# Shaping a minibinder against a Chryseobacterium cupin

The target was a cupin domain-containing protein from Chryseobacterium, possibly represented here by just one of its domains.

Target sequence: MSTSINNYIVKTEQKEWQPLIEKGIHYEGIFVKSLKFDPEQNRSTTILLKFEPGASYPYHNHPAGEELFILEGDAVIAGGNLKKGDYLYTPPSFKHSVTSENGCIILFIVPEEVEIL

The site combined a long loop, running from about Lys15 to Glu28, with neighbouring strands bearing Val32, Ser34, Phe37, Arg43 and Ile47. A helical minibinder of 67 residues met it with an N-terminal tail and parts of helices 1, 2 and 4.

Starting binder: QKRLSDKELLEYARKYPKDDPWQFYSVMSQYIKNNGLEAAVEEADKNPENKPIYYQFFYYYLKKQQQ

Here is the predicted structure of the unmutated complex.
Amino acid sequence: MSTSINNYIVKTEQKEWQPLIEKGIHYEGIFVKSLKFDPEQNRSTTILLKFEPGASYPYHNHPAGEELFILEGDAVIAGGNLKKGDYLYTPPSFKHSVTSENGCIILFIVPEEVEIL
Amino acid sequence: QKRLSDKELLEYARKYPKDDPWQFYSVMSQYIKNNGLEAAVEEADKNPENKPIYYQFFYYYLKKQQQ
């Protein structure tokens, strides 16, 4: 086993933004960087999402909840306004969408796969 | 949002290992759902330099399907 912390550090500015593609759907205006990939689930459980101005993510649920933190810009989630520095935990079954008029970058921790409604 | 064709799914998959492996796993999972595992094995055969990457994915994909 490596003893170097560098094996676990992710330098996000050295990663390229990729189009967000989920279950064969391309979500235009939304880009992703994977921070923690879980091969057992075949997905990343921690990601950054970048929303270009006007982008939205459709109504969905997180069966094990979701944690997020606004790194840049602003977003509207379930009628609530969030800006840089804001944190949100959505419990299981709290369905919502995400919109960003001006664009944003959000850290997401999603323990289980999203359910698009 | 736009549903990707099978051709587009494979185009994104072929960027591995130069791209985030999450992208590869995402698009190949959908490709298998659309066309079956045998079709995905044929795609792996067309990309011999990346064959180990495909078979690592198949291992985890099949393991998850059993649960």

Every structure described here, and every gain, loss or lack of change in binding, came from computation rather than measurement. Each mutant was built on, and compared with, the best design up to that point, called the working design. Substitutions always refer to the binder.

## The helical face and the N-terminal tail

R3Q+Q23F+Q30L was predicted to weaken binding. In helix 2, Phe23 lay against target Gln18 and Pro19 but could not make the hydrogen bond that Gln23 had offered to the Pro19 backbone, while Leu30 shifted its packing from target Lys23 toward Ile21. The whole binder moved. In the tail, Gln3 reached the backbone of target Glu28, but Lys2 lost its backbone pairing with target His26. The new packing apparently did not repay the lost hydrogen bonds.

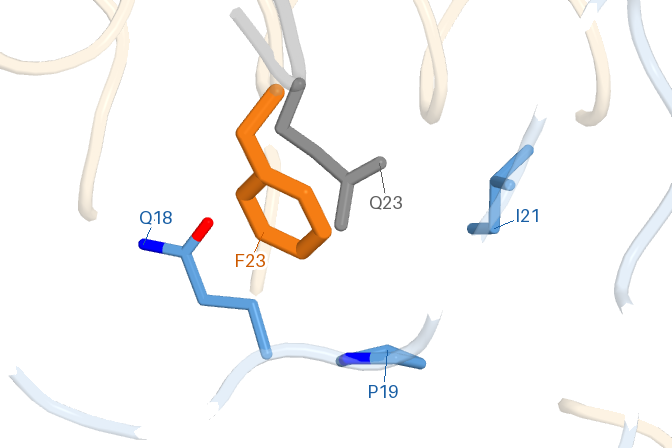
Q23F is shown near target Gln18, Pro19 and Ile21, with the old side chain gray, the new one orange and the target's residues blue. Dashes in these pictures mark polar contacts in a single prediction; the text follows the consensus of the predictions, so the two can differ.

Y61K+K64Q left predicted binding about the same. Both old and new residues at position 61 of helix 4 only grazed target Asn42. Gln64 gave up the hydrogen bond from Lys64 to the backbone of target Gln41, suggesting that this bond was worth little. The starting design was retained.

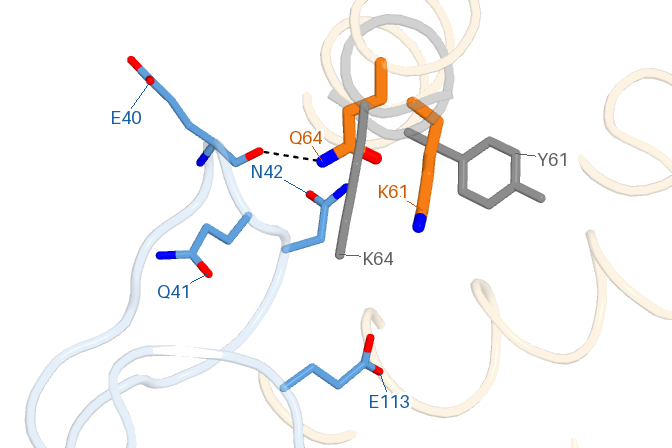
K64Q and Y61K are shown with target Glu40, Gln41, Asn42 and Glu113.

With L9R+Y60M, the modelled interface deteriorated sharply, and no reliable binding arrangement emerged. Tyr60 had rested on target Pro39, a favourable pairing of rings that methionine cannot reproduce. Leu9 had hardly met the target, so a charge there may instead have disturbed the binder's own packing around helix 1.

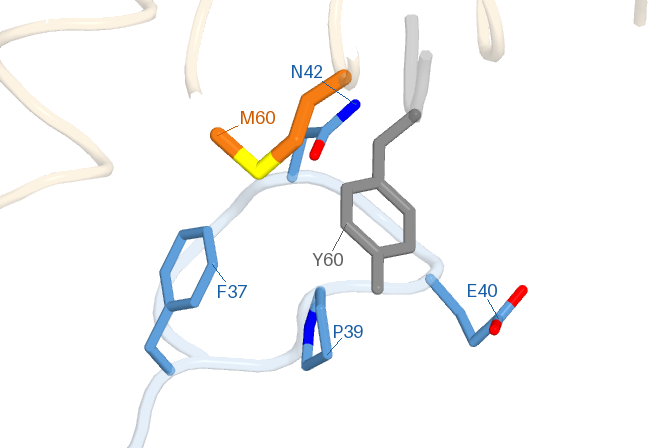
Y60M is shown with target Phe37, Pro39, Glu40 and Asn42.

The predicted effect of Q1H was neutral. At the tip of the tail, Gln1 had packed against target Ile25 and Tyr27. His1 kept the Tyr27 contact and exchanged the other for hydrogen bonds to the backbone of target Glu28 and Ser56. The trade seemed even and was not adopted.

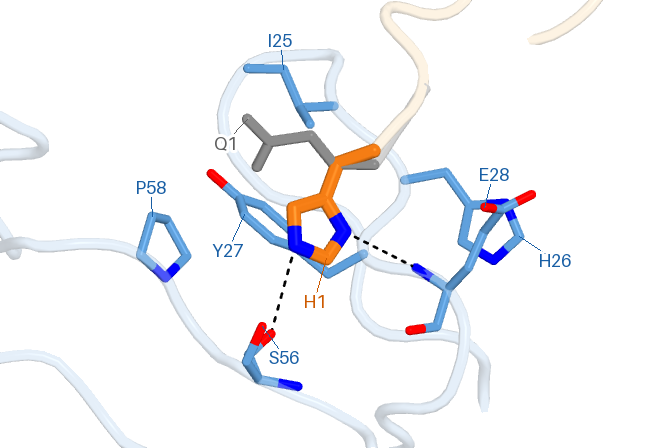
Q1H is shown with target Ile25, Tyr27, Glu28 and Ser56.

L9F+Y25F+S26D was predicted to diminish binding greatly, leaving the binder without a dependable placement. In helix 2, Tyr25 had packed on target Phe37 and Asn42, and Ser26 had hydrogen-bonded to the backbone of target Ile21. Aspartate cannot stand in for serine as a hydrogen-bond donor and would bring a negative charge near target Glu22. That was one plausible cause, although the missing tyrosine hydroxyl or the bulkier residue 9 could also have mattered.

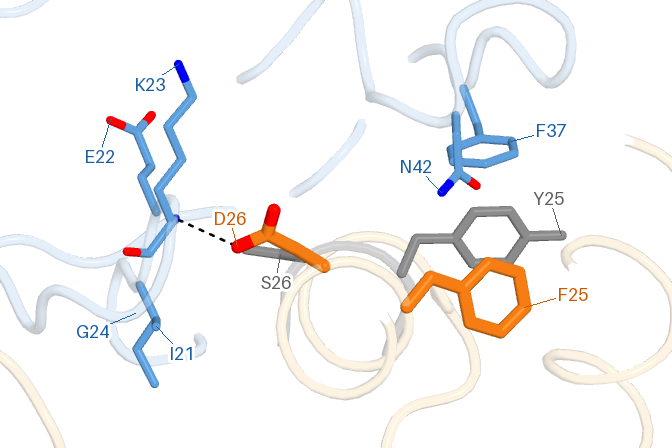
S26D and Y25F are shown with target Ile21, Glu22, Lys23, Phe37 and Asn42.

Q1H+D20E was predicted to boost binding and became the working design. His1 made the same contacts as before. In the loop preceding helix 2, the longer Glu20 kept the salt bridge to target Lys15 but released Asp20's hydrogen bond to the target Ser34 backbone. Nearby, binder Trp22 moved from target Arg43 and Ser44 toward Thr45 and Ile47. Since Q1H alone had been neutral, the gain probably required Glu20, whose extra reach may have let the tryptophan settle better.

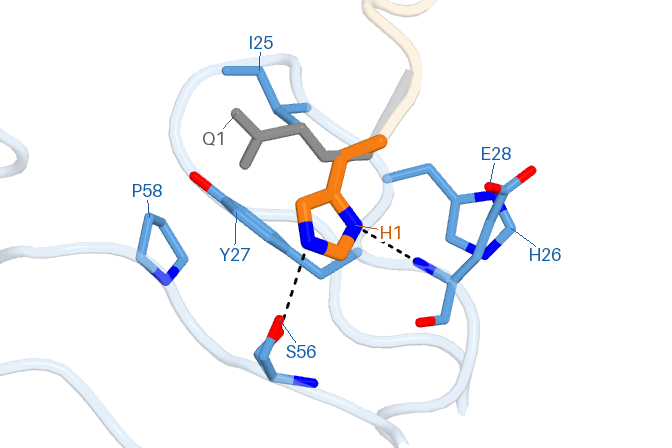
Q1H is shown with target His26, Tyr27, Glu28 and Ser56.

## Helix 4 and the end of helix 1

P52E made no appreciable difference to predicted binding. Neither proline nor glutamate at this helix 4 position kept in contact with the target, so the new charge had no evident partner. The working design stood.

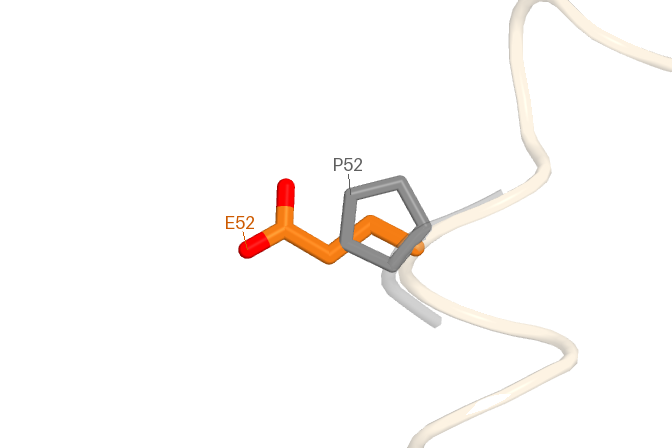
P52E is shown with no target residue close enough to be drawn.

For K15R, the modelled interface was likewise no better or worse. Binder Lys15 in helix 1 had brushed target Gln18, whereas arginine preserved the charge but found no lasting contact. Hydrogen bonds appeared elsewhere, including one from binder Glu20 to target Ser34, without net benefit, and lysine stayed.

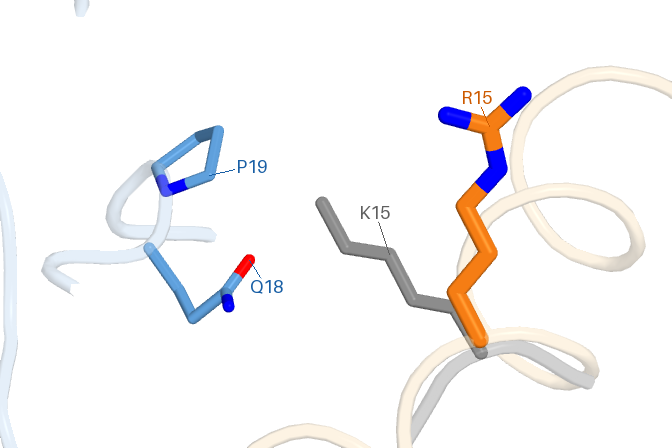
K15R is shown with target Gln18 and Pro19.

Predicted binding was also essentially unchanged by D19N, which was set aside. Asp19, in the loop after helix 1, had only skimmed target Lys15, and the neutral asparagine made no steady contact. The acid evidently contributed little, despite the positive charge nearby.

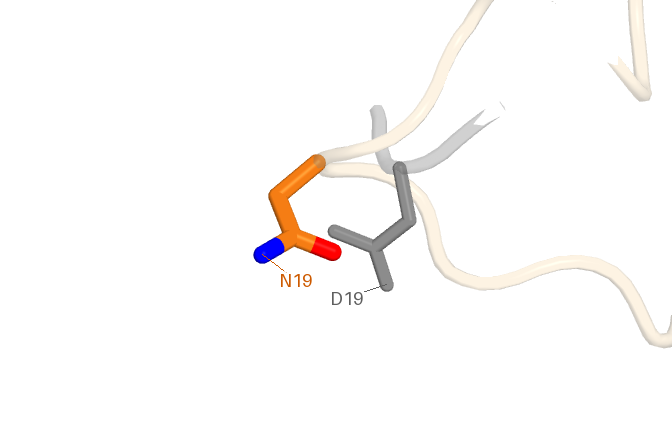
D19N is shown with no target residue near enough to be drawn.

## The loop and face around binder position 22

Predicted binding was much weaker with P17A+E20D+W22Y. Trp22 had spread its indole ring across target Leu20, Glu22, Val32, Phe37, Thr45 and Ile47, whereas the smaller, more polar Tyr22 reached only Ser34 and Phe37. Asp20 lost the salt bridge to target Lys15, and residue 17 remained clear of the target. Underfilling the largely hydrophobic pocket was the likeliest explanation, although the substitutions were not separated here.

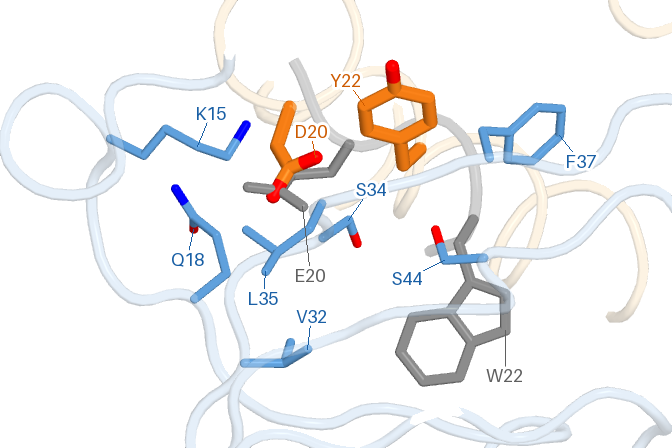
W22Y and E20D are shown with target Lys15, Gln18, Val32, Ser34 and Phe37.

L4M+L9I+E20L had a strongly negative predicted effect and yielded no trustworthy complex. Leu4 had packed against target Ile21 and His26 while its backbone paired with Gly24, and flexible methionine may have held the tail less firmly. Leu20 could not form Glu20's salt bridge, and the β-branched Ile9 may have suited helix 1 poorly. Every mutant that replaced Leu9 had now fared badly, but always with other substitutions present.

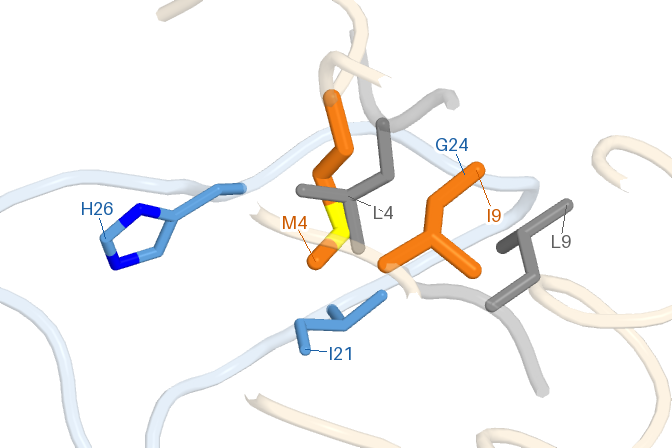
L4M and L9I are shown with target Ile21, Gly24 and His26.

The modelled interface deteriorated markedly with K2L+K15F. Leu2 preserved the backbone pairing with target His26 and added packing on Glu28, while Phe15 lost the lysine's light contact with target Gln18. The larger change lay elsewhere, as binder Trp22 withdrew from target Leu20, Glu22 and Thr45. The local contacts did not explain why, though removing the positive charges may have altered how the binder sat.

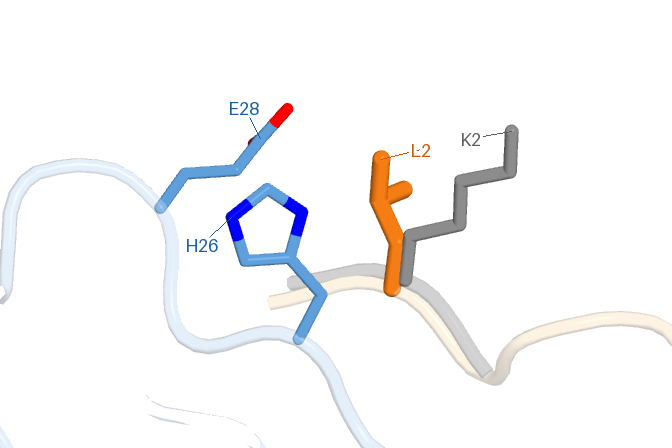
K2L is shown with target His26 and Glu28.

P17A on its own was predicted to strengthen binding and was carried forward. Neither residue touched the target steadily, but binder Tyr12 regained packing on target Pro19, and binder Lys64 formed a salt bridge with target Glu113. Alanine restores the backbone NH that proline lacks, so it may have relaxed the end of helix 1. The result also suggested that the losses in P17A+E20D+W22Y had come from the other substitutions.

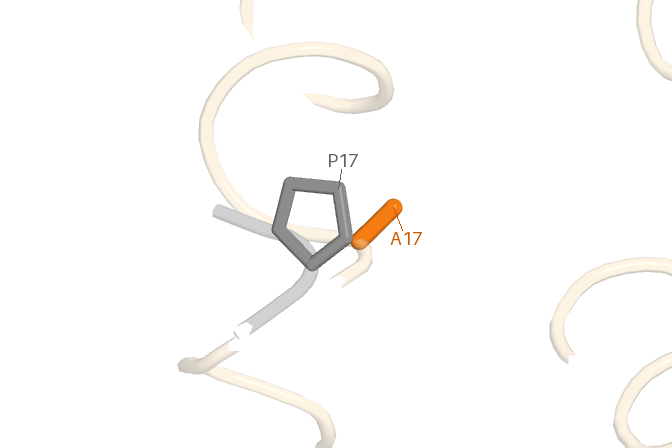
P17A is shown with no target residue within drawing range.

The predicted effect of K15L+Q23V was negative. In the working design, binder Lys15 now hydrogen-bonded to target Gln18, and Gln23 to the backbone of target Pro19. The nonpolar replacements could make neither bond, although Val23 still packed on Pro19. As in the mutant containing Q23F, hydrophobic contact seemed a poor exchange along this polar edge of the target loop.

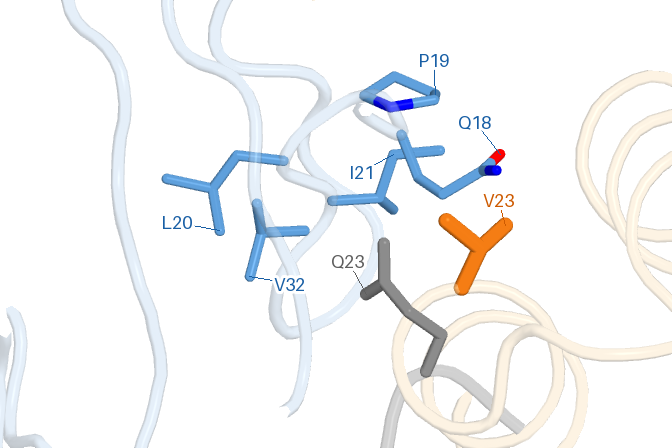
Q23V is shown with target Gln18, Pro19, Leu20, Ile21 and Val32.

W22M+Y25I+K64I was predicted to weaken binding severely. Met22 still touched target Val32 and Ile47 but no longer covered Leu20, Glu22, Phe37 or Thr45. Ile25 kept Phe37 while losing Tyr25's packing on target Pro39 and Arg43, and Ile64 forfeited the salt bridge to target Glu113. Aliphatic side chains apparently could not replace the broad aromatic surfaces, though the blame could not be apportioned.

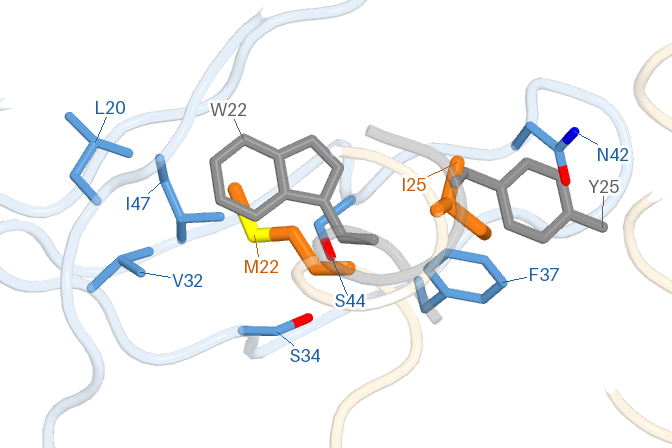
W22M and Y25I are shown with target Leu20, Val32, Ser34, Phe37 and Ile47.

## The flanks of the site

H1Q+Y25K+S29Q also gave far weaker predicted binding. Gln1 lost the hydrogen bond to the target Glu28 backbone, but the earlier tie between glutamine and histidine pointed suspicion toward helix 2. There, Lys25 hydrogen-bonded to target Asn42 yet left Pro39 and Arg43, and the longer Gln29 dropped Ser29's hydrogen bond to target Arg43. Both contacts with that arginine thus vanished, and the lysine brought a potentially repulsive charge near it.

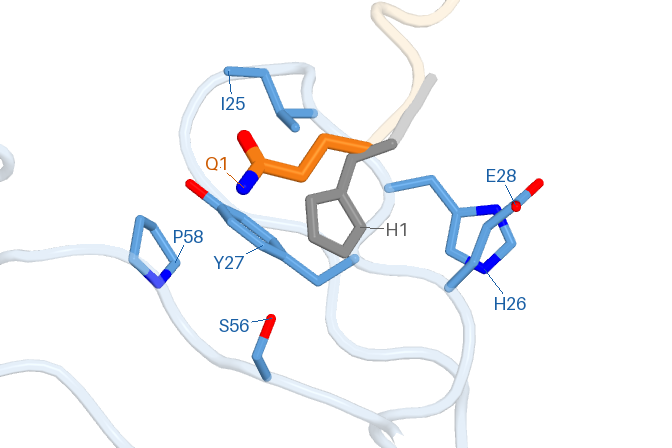
H1Q is shown with target Ile25, His26, Tyr27 and Glu28.

Y16F was predicted neither to boost nor to diminish binding. Without its hydroxyl, this helix 1 residue lost a hydrogen bond to target Gln18 and packed on target Ile21 instead. The hydrophobic contact seemed to offset the polar one, and tyrosine was retained.

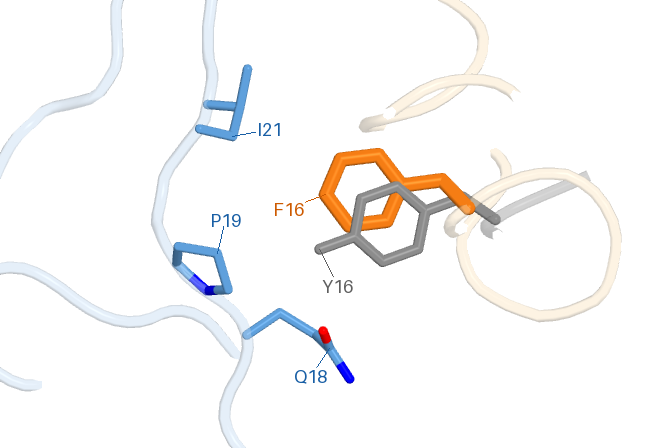
Y16F is shown with target Gln18, Pro19 and Ile21.

With V27I+Q30T+K64E, the modelled interface improved, giving a new working design. In helix 2, the larger Ile27 packed on target Ile21, which valine had by then only grazed. Thr30 kept the packing on target Lys23 and Gly24 and added a hydrogen bond to the Gly24 backbone. In helix 4, Glu64 replaced the salt bridge to target Glu113 with one to Arg43. Each change made chemical sense, but none was tested alone. The gain came even though binder Glu20 exchanged its bridge to target Lys15 for a hydrogen bond to Ser34.

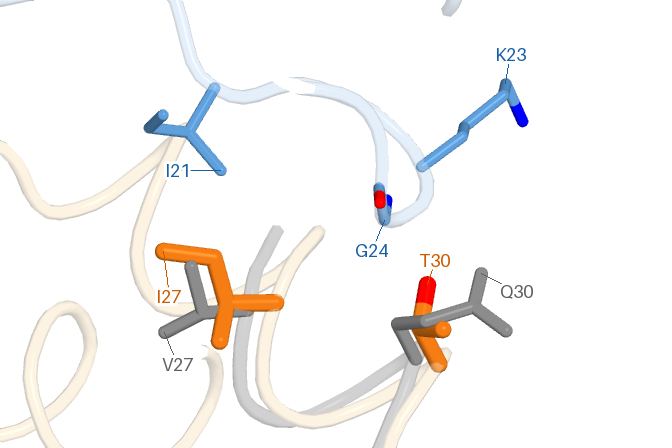
Q30T and V27I are shown with target Ile21, Lys23 and Gly24.

R3E left the modelled interface about as good as before and was not kept. Arginine and glutamate both packed on target Ile25, suggesting that this tail position used the side chain's aliphatic stem more than its charge.

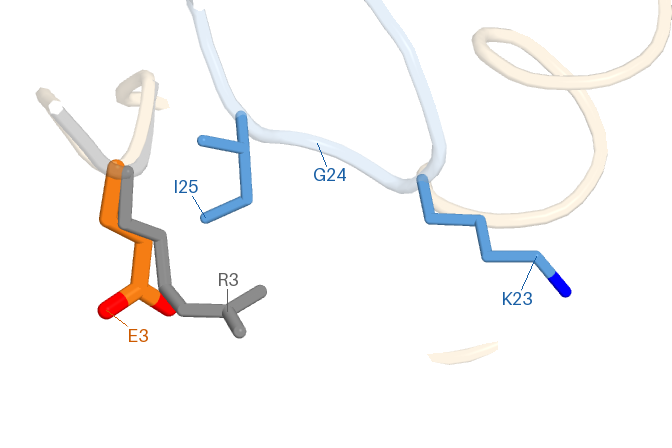
R3E is shown with target Lys23, Gly24 and Ile25.

## The assembled interface

The best design carried Q1H+P17A+D20E+V27I+Q30T+K64E. Its interface was modelled with confidence, and its predicted binding was far stronger than that of the starting binder.

Final binder: HKRLSDKELLEYARKYAKDEPWQFYSIMSTYIKNNGLEAAVEEADKNPENKPIYYQFFYYYLKEQQQ

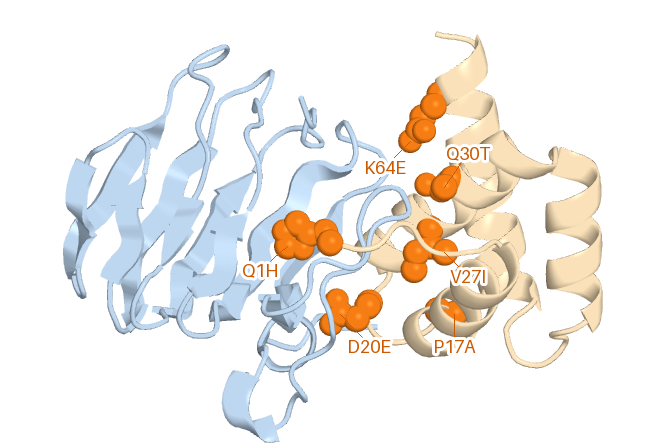
The whole final complex is shown with the target pale blue, the binder pale orange and the side chains that differ from the start as orange spheres.

The predictions favoured an aromatic core, with binder Trp22 filling the pocket around target Leu20, Val32, Phe37 and Ile47, Tyr25 lying across target Phe37, Pro39 and Arg43, and Tyr60 resting on target Pro39. Binder Leu4, Tyr12, Tyr16 and Ile27 supplied hydrophobic cover for target Ile21, while the tail paired with the backbone of target Gly24 and His26.

Around that core, the preferred designs offered hydrogen-bond donors to the target loop's backbone from Gln23, Ser26 and Thr30. They met target Arg43 with the small Ser29 and the acidic Glu64, and placed Glu20 beside target Ser34. Away from the contacts, they kept Leu9 and preferred alanine to proline at position 17.

The models argued against shrinking the core aromatics, putting a charge at position 25 or 26, or making positions 15, 20 and 23 hydrophobic, although these warnings all came from combined substitutions. Binder positions 3, 19, 52 and 61 tolerated the changes of charge that were tried.